Researcher: The target is a Holliday junction resolvase from Euryarchaeota: MEAFNLKTVTRNKSRGVRAEYEIKKFLLDNGYFVFSKRVSQSGPDIIAIKENKTLVMEVKSTKLSSIKIKNSQVNSLLDTASDIYNKTILSPKAILAVKFSSKESGWTFISIENHIFEDKIIRKQQENLLELSKGLKSFI

The starting design is a 71-residue minibinder: MISEKTIENAVKIAKILQEKDKDFDIEESLKILKKSSAPEDKESQKKFLERLKENYPDFSKPLEEFIKVLN

The predicted pose of the binder on its target:
Amino acid sequence: MEAFNLKTVTRNKSRGVRAEYEIKKFLLDNGYFVFSKRVSQSGPDIIAIKENKTLVMEVKSTKLSSIKIKNSQVNSLLDTASDIYNKTILSPKAILAVKFSSKESGWTFISIENHIFEDKIIRKQQENLLELSKGLKSFI
Amino acid sequence: MISEKTIENAVKIAKILQEKDKDFDIEESLKILKKSSAPEDKESQKKFLERLKENYPDFSKPLEEFIKVLN
């Protein structure tokens, strides 16, 4: 058990770690088998499987009202989903999950279906600010 | 009972992840399951590791130590 418990307390990571944990816990509670990315690895933050349903997710957290998402991050998420699709019969859903964690907090979930050519800005908007359970419901 | 199909697919994905990154750490990747006290989560982790060992022996000695900790 060489978990990085006490040594991983870097004050800058706690918000992101908590956001990822919320998603992982929700998926576990819904019967998913969950893989997490080690900090030093490339690739998606979360991969979750239940039967033939497969989710490949990147998780971002911010105190700001917007966050810039690099095209390379989105395309990397799709590349992993493609590898799974090509080497199995699974059809993974690639999802970008953004937690906005100040004042009016909540989640925005974005299904990634195509590679992008430009960076994108994801803005906190009331109509897309959801509780985790409600936001992930359509994907599980 | 945890679905055999879920376990089969999880094993395939673990292999894909290892092939993408030689430093893929199966123990860290399963950390959230280790923290769960739910019997179903512990059983899923155990079945996954046993099937991984059976199908991919190259996931060698560290895996055996991890399986012991689950018991």

Where do they meet?

Modeller: The binder's first helix covers a hydrophobic patch formed by target F33, F35, I47, I49, I84 and L90. Polar contacts flank it, with target E51 and N52 at one end and D83 and K87 at the other. All structures and outcomes here are computed predictions about the interface, not measurements.

Researcher: What do K12→Y and L17→K do together in that helix?

Modeller: They are expected to hurt greatly. In the parent, binder K12 rests against target T88, and binder L17 against target F35 and I47. The variant cannot be placed reliably on the target. Burying a charge at position 17 is a plausible cause, though the replacements are not separated.

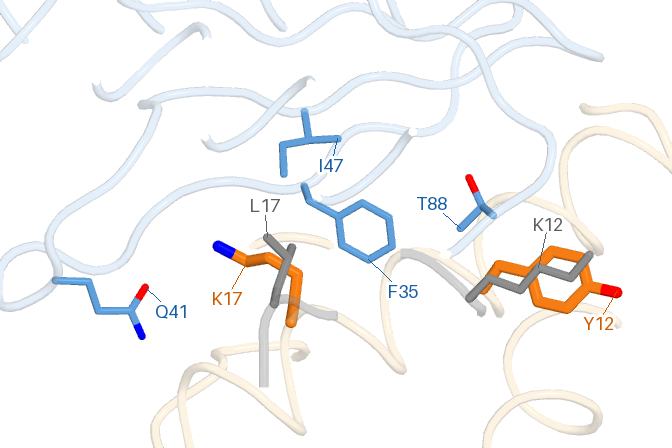
L17→K and K12→Y near target F35, Q41, I47 and T88, with old side chains gray, new ones orange and target residues blue. Throughout, dashed lines are the polar contacts of just the one model drawn; a bond that most other predictions lack is treated as absent in the text.

Researcher: And A10→L in the first helix, with F48→M in the third?

Modeller: That pair is expected to reduce affinity. Leucine extends alanine's contact with target F33 to F35, but binder A14 loses target F35 and binder I13 loses target I47. Position 48 makes no lasting target contact either way, and either replacement could be responsible.

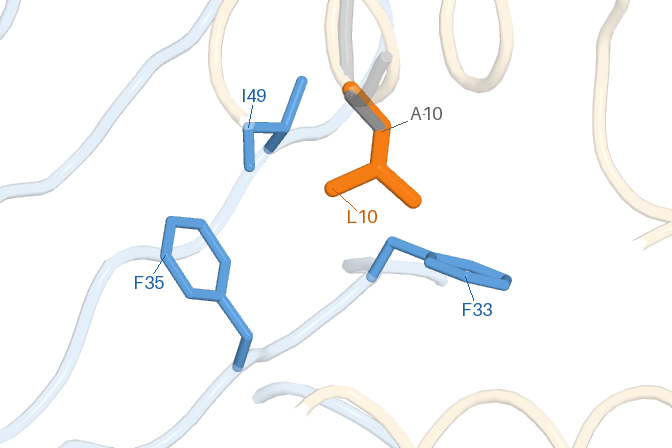
A10→L beside target F33, F35 and I49.

Researcher: What about L17→I?

Modeller: Affinity is expected to stay about level. Isoleucine keeps leucine's contacts with target F35 and I47 and adds target M1. A similarly sized hydrophobic side chain apparently does the same job.

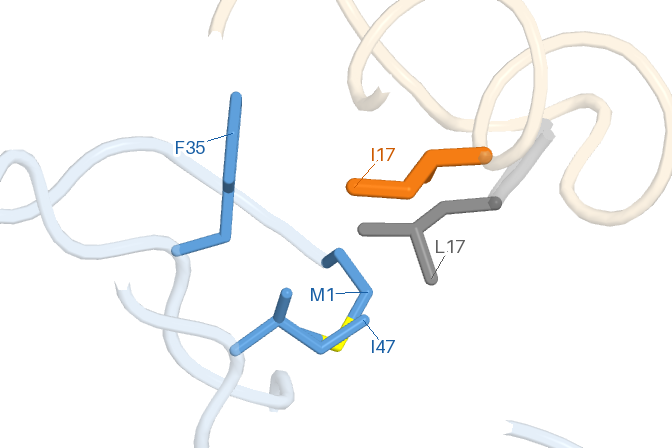
L17→I with target M1, F35 and I47.

Researcher: How does D21→T fare, in the loop after the first helix?

Modeller: It is expected to hurt. Aspartate only grazes target Q41, whereas threonine hydrogen-bonds to it. However, the binder shifts and its L33 leaves target F33, so the rearrangement may cost more than the new bond provides.

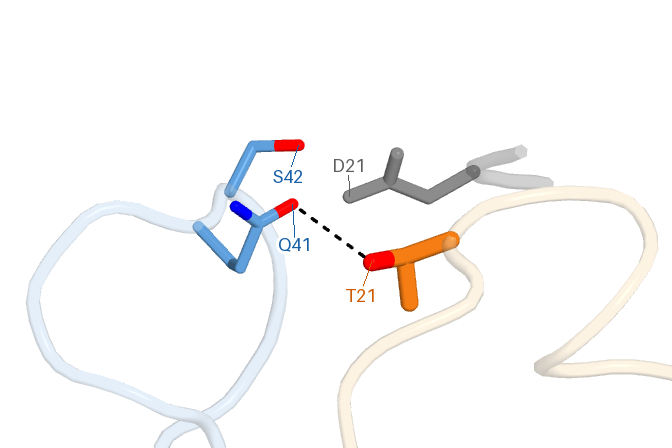
D21→T near target Q41 and S42.

Researcher: Suppose the replacement is A10→Y.

Modeller: Little change is expected. Tyrosine reaches target F35 and I49 as well as F33, while binder I13 loses target I47. There is evidently room for a ring, but no net benefit from it.

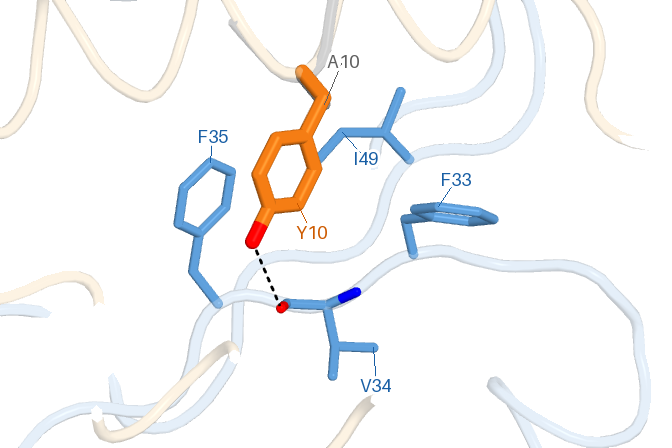
A10→Y among target F33, V34, F35 and I49.

Researcher: What about D25→G in the loop, with V69→I in the fourth helix?

Modeller: They are expected neither to help nor to hurt. Neither original residue holds onto the target. Glycine forms a backbone hydrogen bond with target S36, while position 69 stays uninvolved. The binder shifts and its L33 loses target F33, perhaps offsetting the gain.

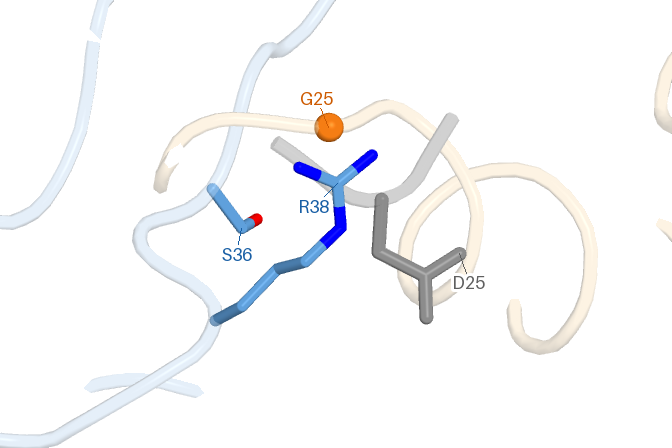
D25→G near target S36 and R38, with the old binder laid onto the new pose.

Researcher: And A10→L combined with F24→S?

Modeller: A large loss of affinity is expected. In the parent, binder A10 meets target F33 and the loop's F24 meets target F35; the variant has no dependable bound arrangement. A10→L does less harm with its earlier partner, suggesting that swapping the aromatic ring for a small polar group matters.

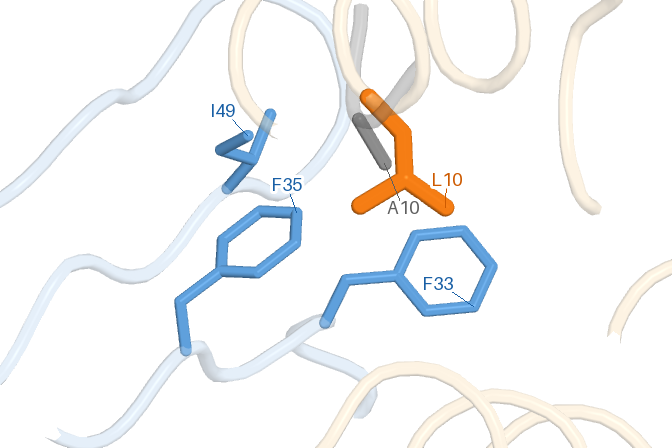
A10→L with target F33, F35 and I49.

Researcher: What does L17→W do?

Modeller: Tryptophan is expected to reduce affinity. It retains leucine's contacts with target F35 and I47 and reaches target K37, but binder I13 loses target F35. The bulky ring may crowd its neighbour off the patch.

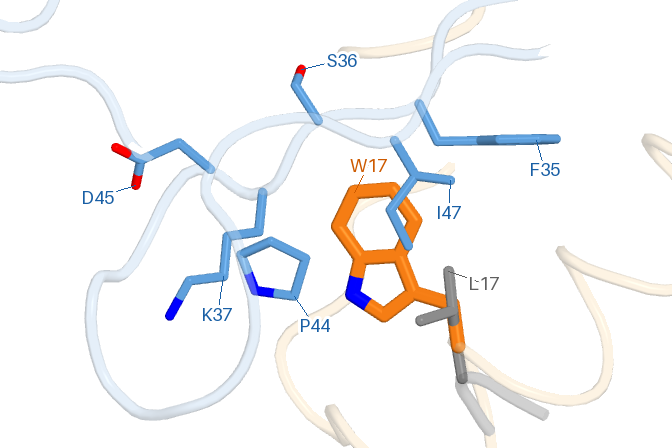
L17→W surrounded by target F35, S36, K37, P44, D45 and I47.

Researcher: How about A10→L with D25→N?

Modeller: This variant is expected to hurt. Leucine adds target F35 and I49 to F33, and asparagine gains a backbone hydrogen bond with target S36, but the binder shifts and its I13 loses target I47. That loss also occurs in neutral variants, so it is not a sufficient explanation. A10→L is suspect by now, though it never appears alone.

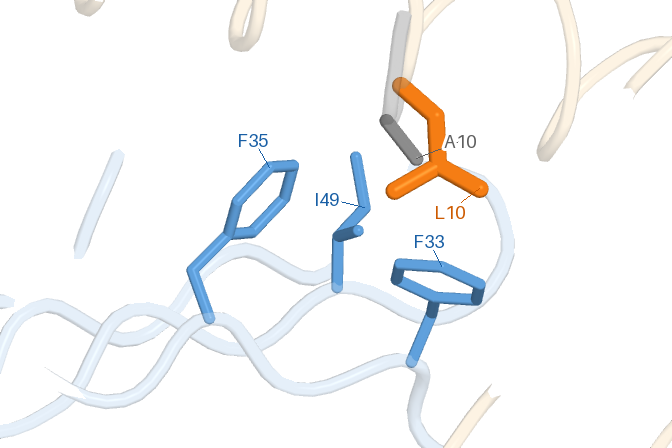
A10→L against target F33, F35 and I49.

Researcher: Does Q45→M, in the third helix, change anything?

Modeller: Affinity is expected to be much the same. Neither side chain engages the target consistently. The binder repositions, bringing its N9 against target I49 and its K20 against target D83, without evident benefit.

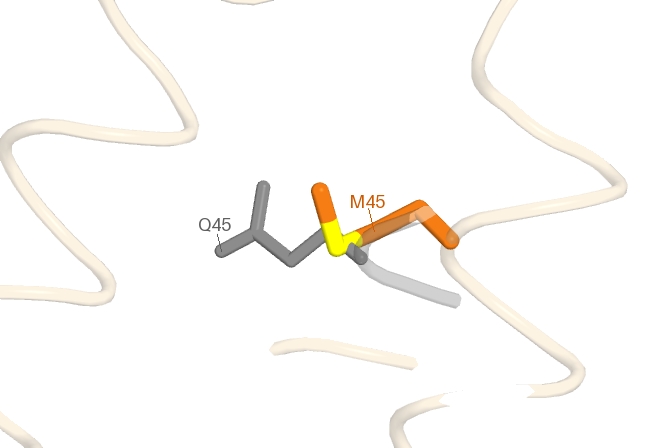
Q45→M, with the old binder laid onto the new pose and no target residue close enough to draw.

Researcher: And I32→N, in the second helix?

Modeller: It is expected to enhance affinity, and this variant becomes the parent. Neither residue has a persistent target contact here. Elsewhere, binder D21 gains a salt bridge with target K37, binder D23 settles against that same lysine, and binder K20 against target D83. The effect seems indirect, perhaps through how the neighbouring loop sits.

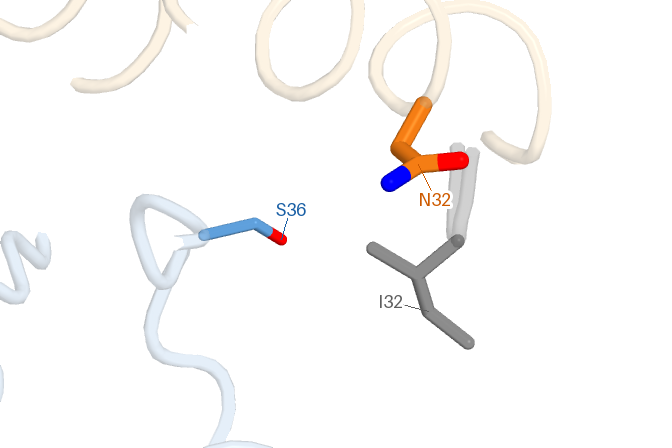
I32→N near target S36, with the old binder laid onto the new pose.

Researcher: What about S3→H, near the N-terminus?

Modeller: No real difference from the new parent is expected. Serine hydrogen-bonds to target E51, while histidine lies against it. This edge position seems to accept either.

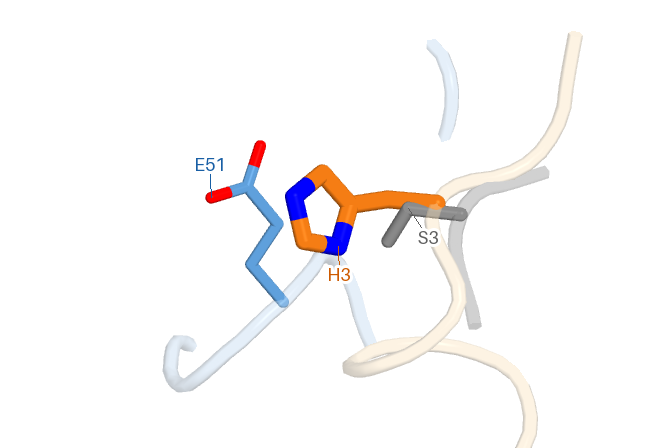
S3→H beside target E51.

Researcher: And the loop replacements D21→H and L33→A together?

Modeller: They are expected to reduce affinity. Histidine gives up aspartate's salt bridge with target K37 and touches target T80, although binder D23 takes over the bridge. Alanine still meets target F33, with less hydrophobic surface to offer. Either replacement might account for the decline.

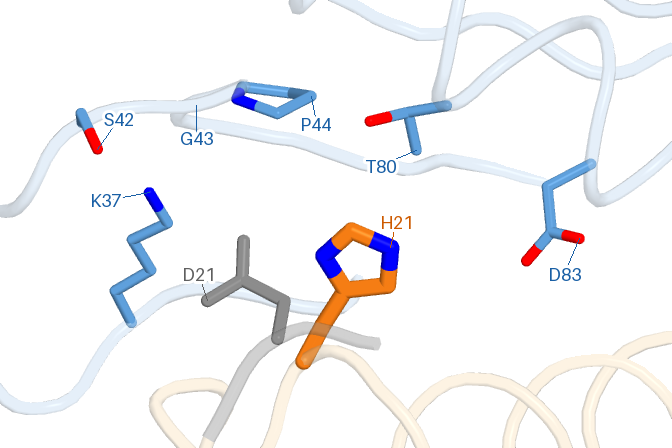
D21→H near target K37, S42, G43, P44, T80 and D83.

Researcher: What happens with L30→V, in the second helix?

Modeller: Valine is expected to hurt. Leucine sits against target F33, which the shorter side chain hardly reaches. Binder I13 also loses target I84, and new hydrogen bonds from binder N32 to target V34 and S36 apparently fail to compensate.

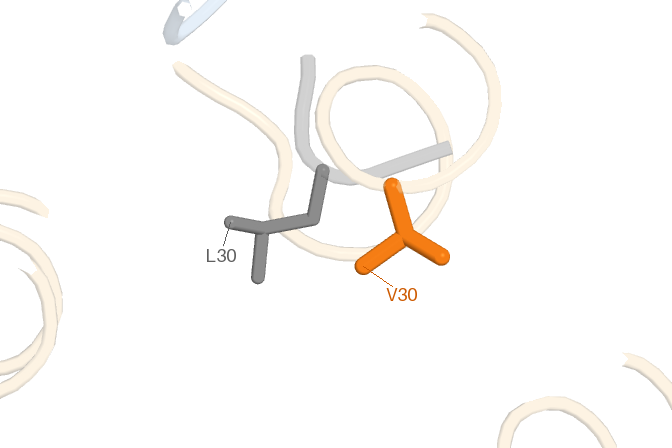
L30→V, with the old binder laid onto the new pose and no target residue close enough to draw.

Researcher: How does D21→G do with K31→R, in the second helix?

Modeller: The pair is expected to help, and both carry forward into a new parent. Glycine drops the salt bridge with target K37 and only brushes target Q41; position 31 has no regular target partner before or after. Binder K22 gains a hydrogen bond to target S42, binder D23 moves against target R38, and binder E19 pairs with target K87. Glycine's flexibility may let the loop settle, but neither replacement can be credited alone.

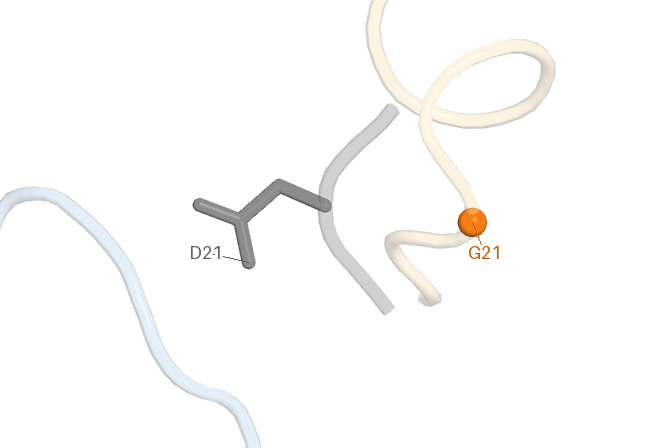
D21→G, with the old binder laid onto the new pose and no target residue close enough to draw.

Researcher: What about I13→T in the first helix, with S29→N in the second?

Modeller: These are expected to reduce affinity sharply. Threonine keeps isoleucine's contacts with target F35 and I49 but loses I84 and L90. Asparagine trades serine's hydrogen bonds to target S36 for one to the backbone of V34. A smaller, more polar residue at the patch's centre is probably costly, though both replacements may contribute.

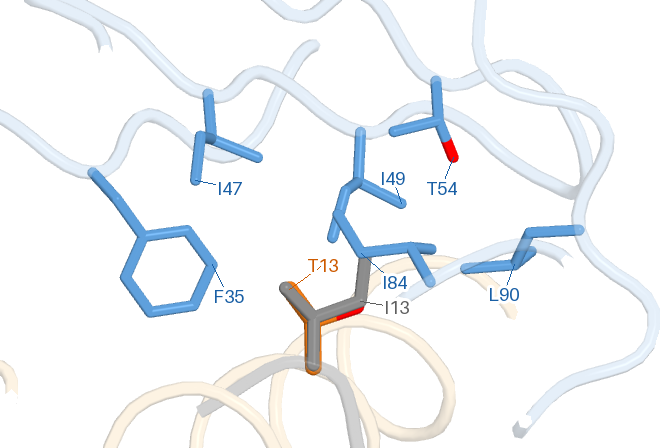
I13→T among target F35, I47, I49, T54, I84 and L90.

Researcher: Which design is best overall?

Modeller: The one carrying D21→G, K31→R and I32→N. Its modelled interface is confident, and it is expected to bind far better than the start: MISEKTIENAVKIAKILQEKGKDFDIEESLRNLKKSSAPEDKESQKKFLERLKENYPDFSKPLEEFIKVLN

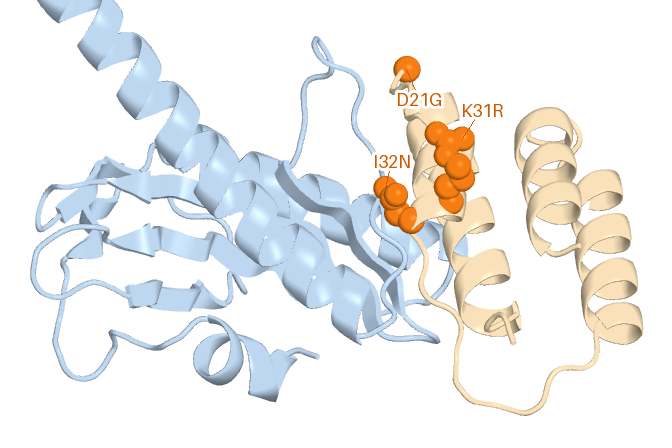
The final complex, with the target pale blue, the binder pale orange and side chains that differ from the start as orange spheres.

Researcher: So what does this target want from a binder?

Modeller: The predictions favor hydrophobic coverage of the target's F33 and F35 patch: isoleucine at binder position 13, leucine or isoleucine at 17, phenylalanine at 24 and leucine at 30. Alanine suffices at 10.

Around that core, the favored design has polar partners: binder T6 and N9 for target E51 and N52, binder E19 and K20 for target K87 and D83, binder D23 and D25 for target R38, and binder S29 for target S36. Asparagine at binder 32, and glycine at 21 together with arginine at 31, appear to help indirectly.

The predictions argue against tryptophan at binder 17, valine at 30 and threonine at 21. Less certainly, since those replacements come in pairs, they disfavor leucine at 10 and polar or charged residues at 13, 17 and 24.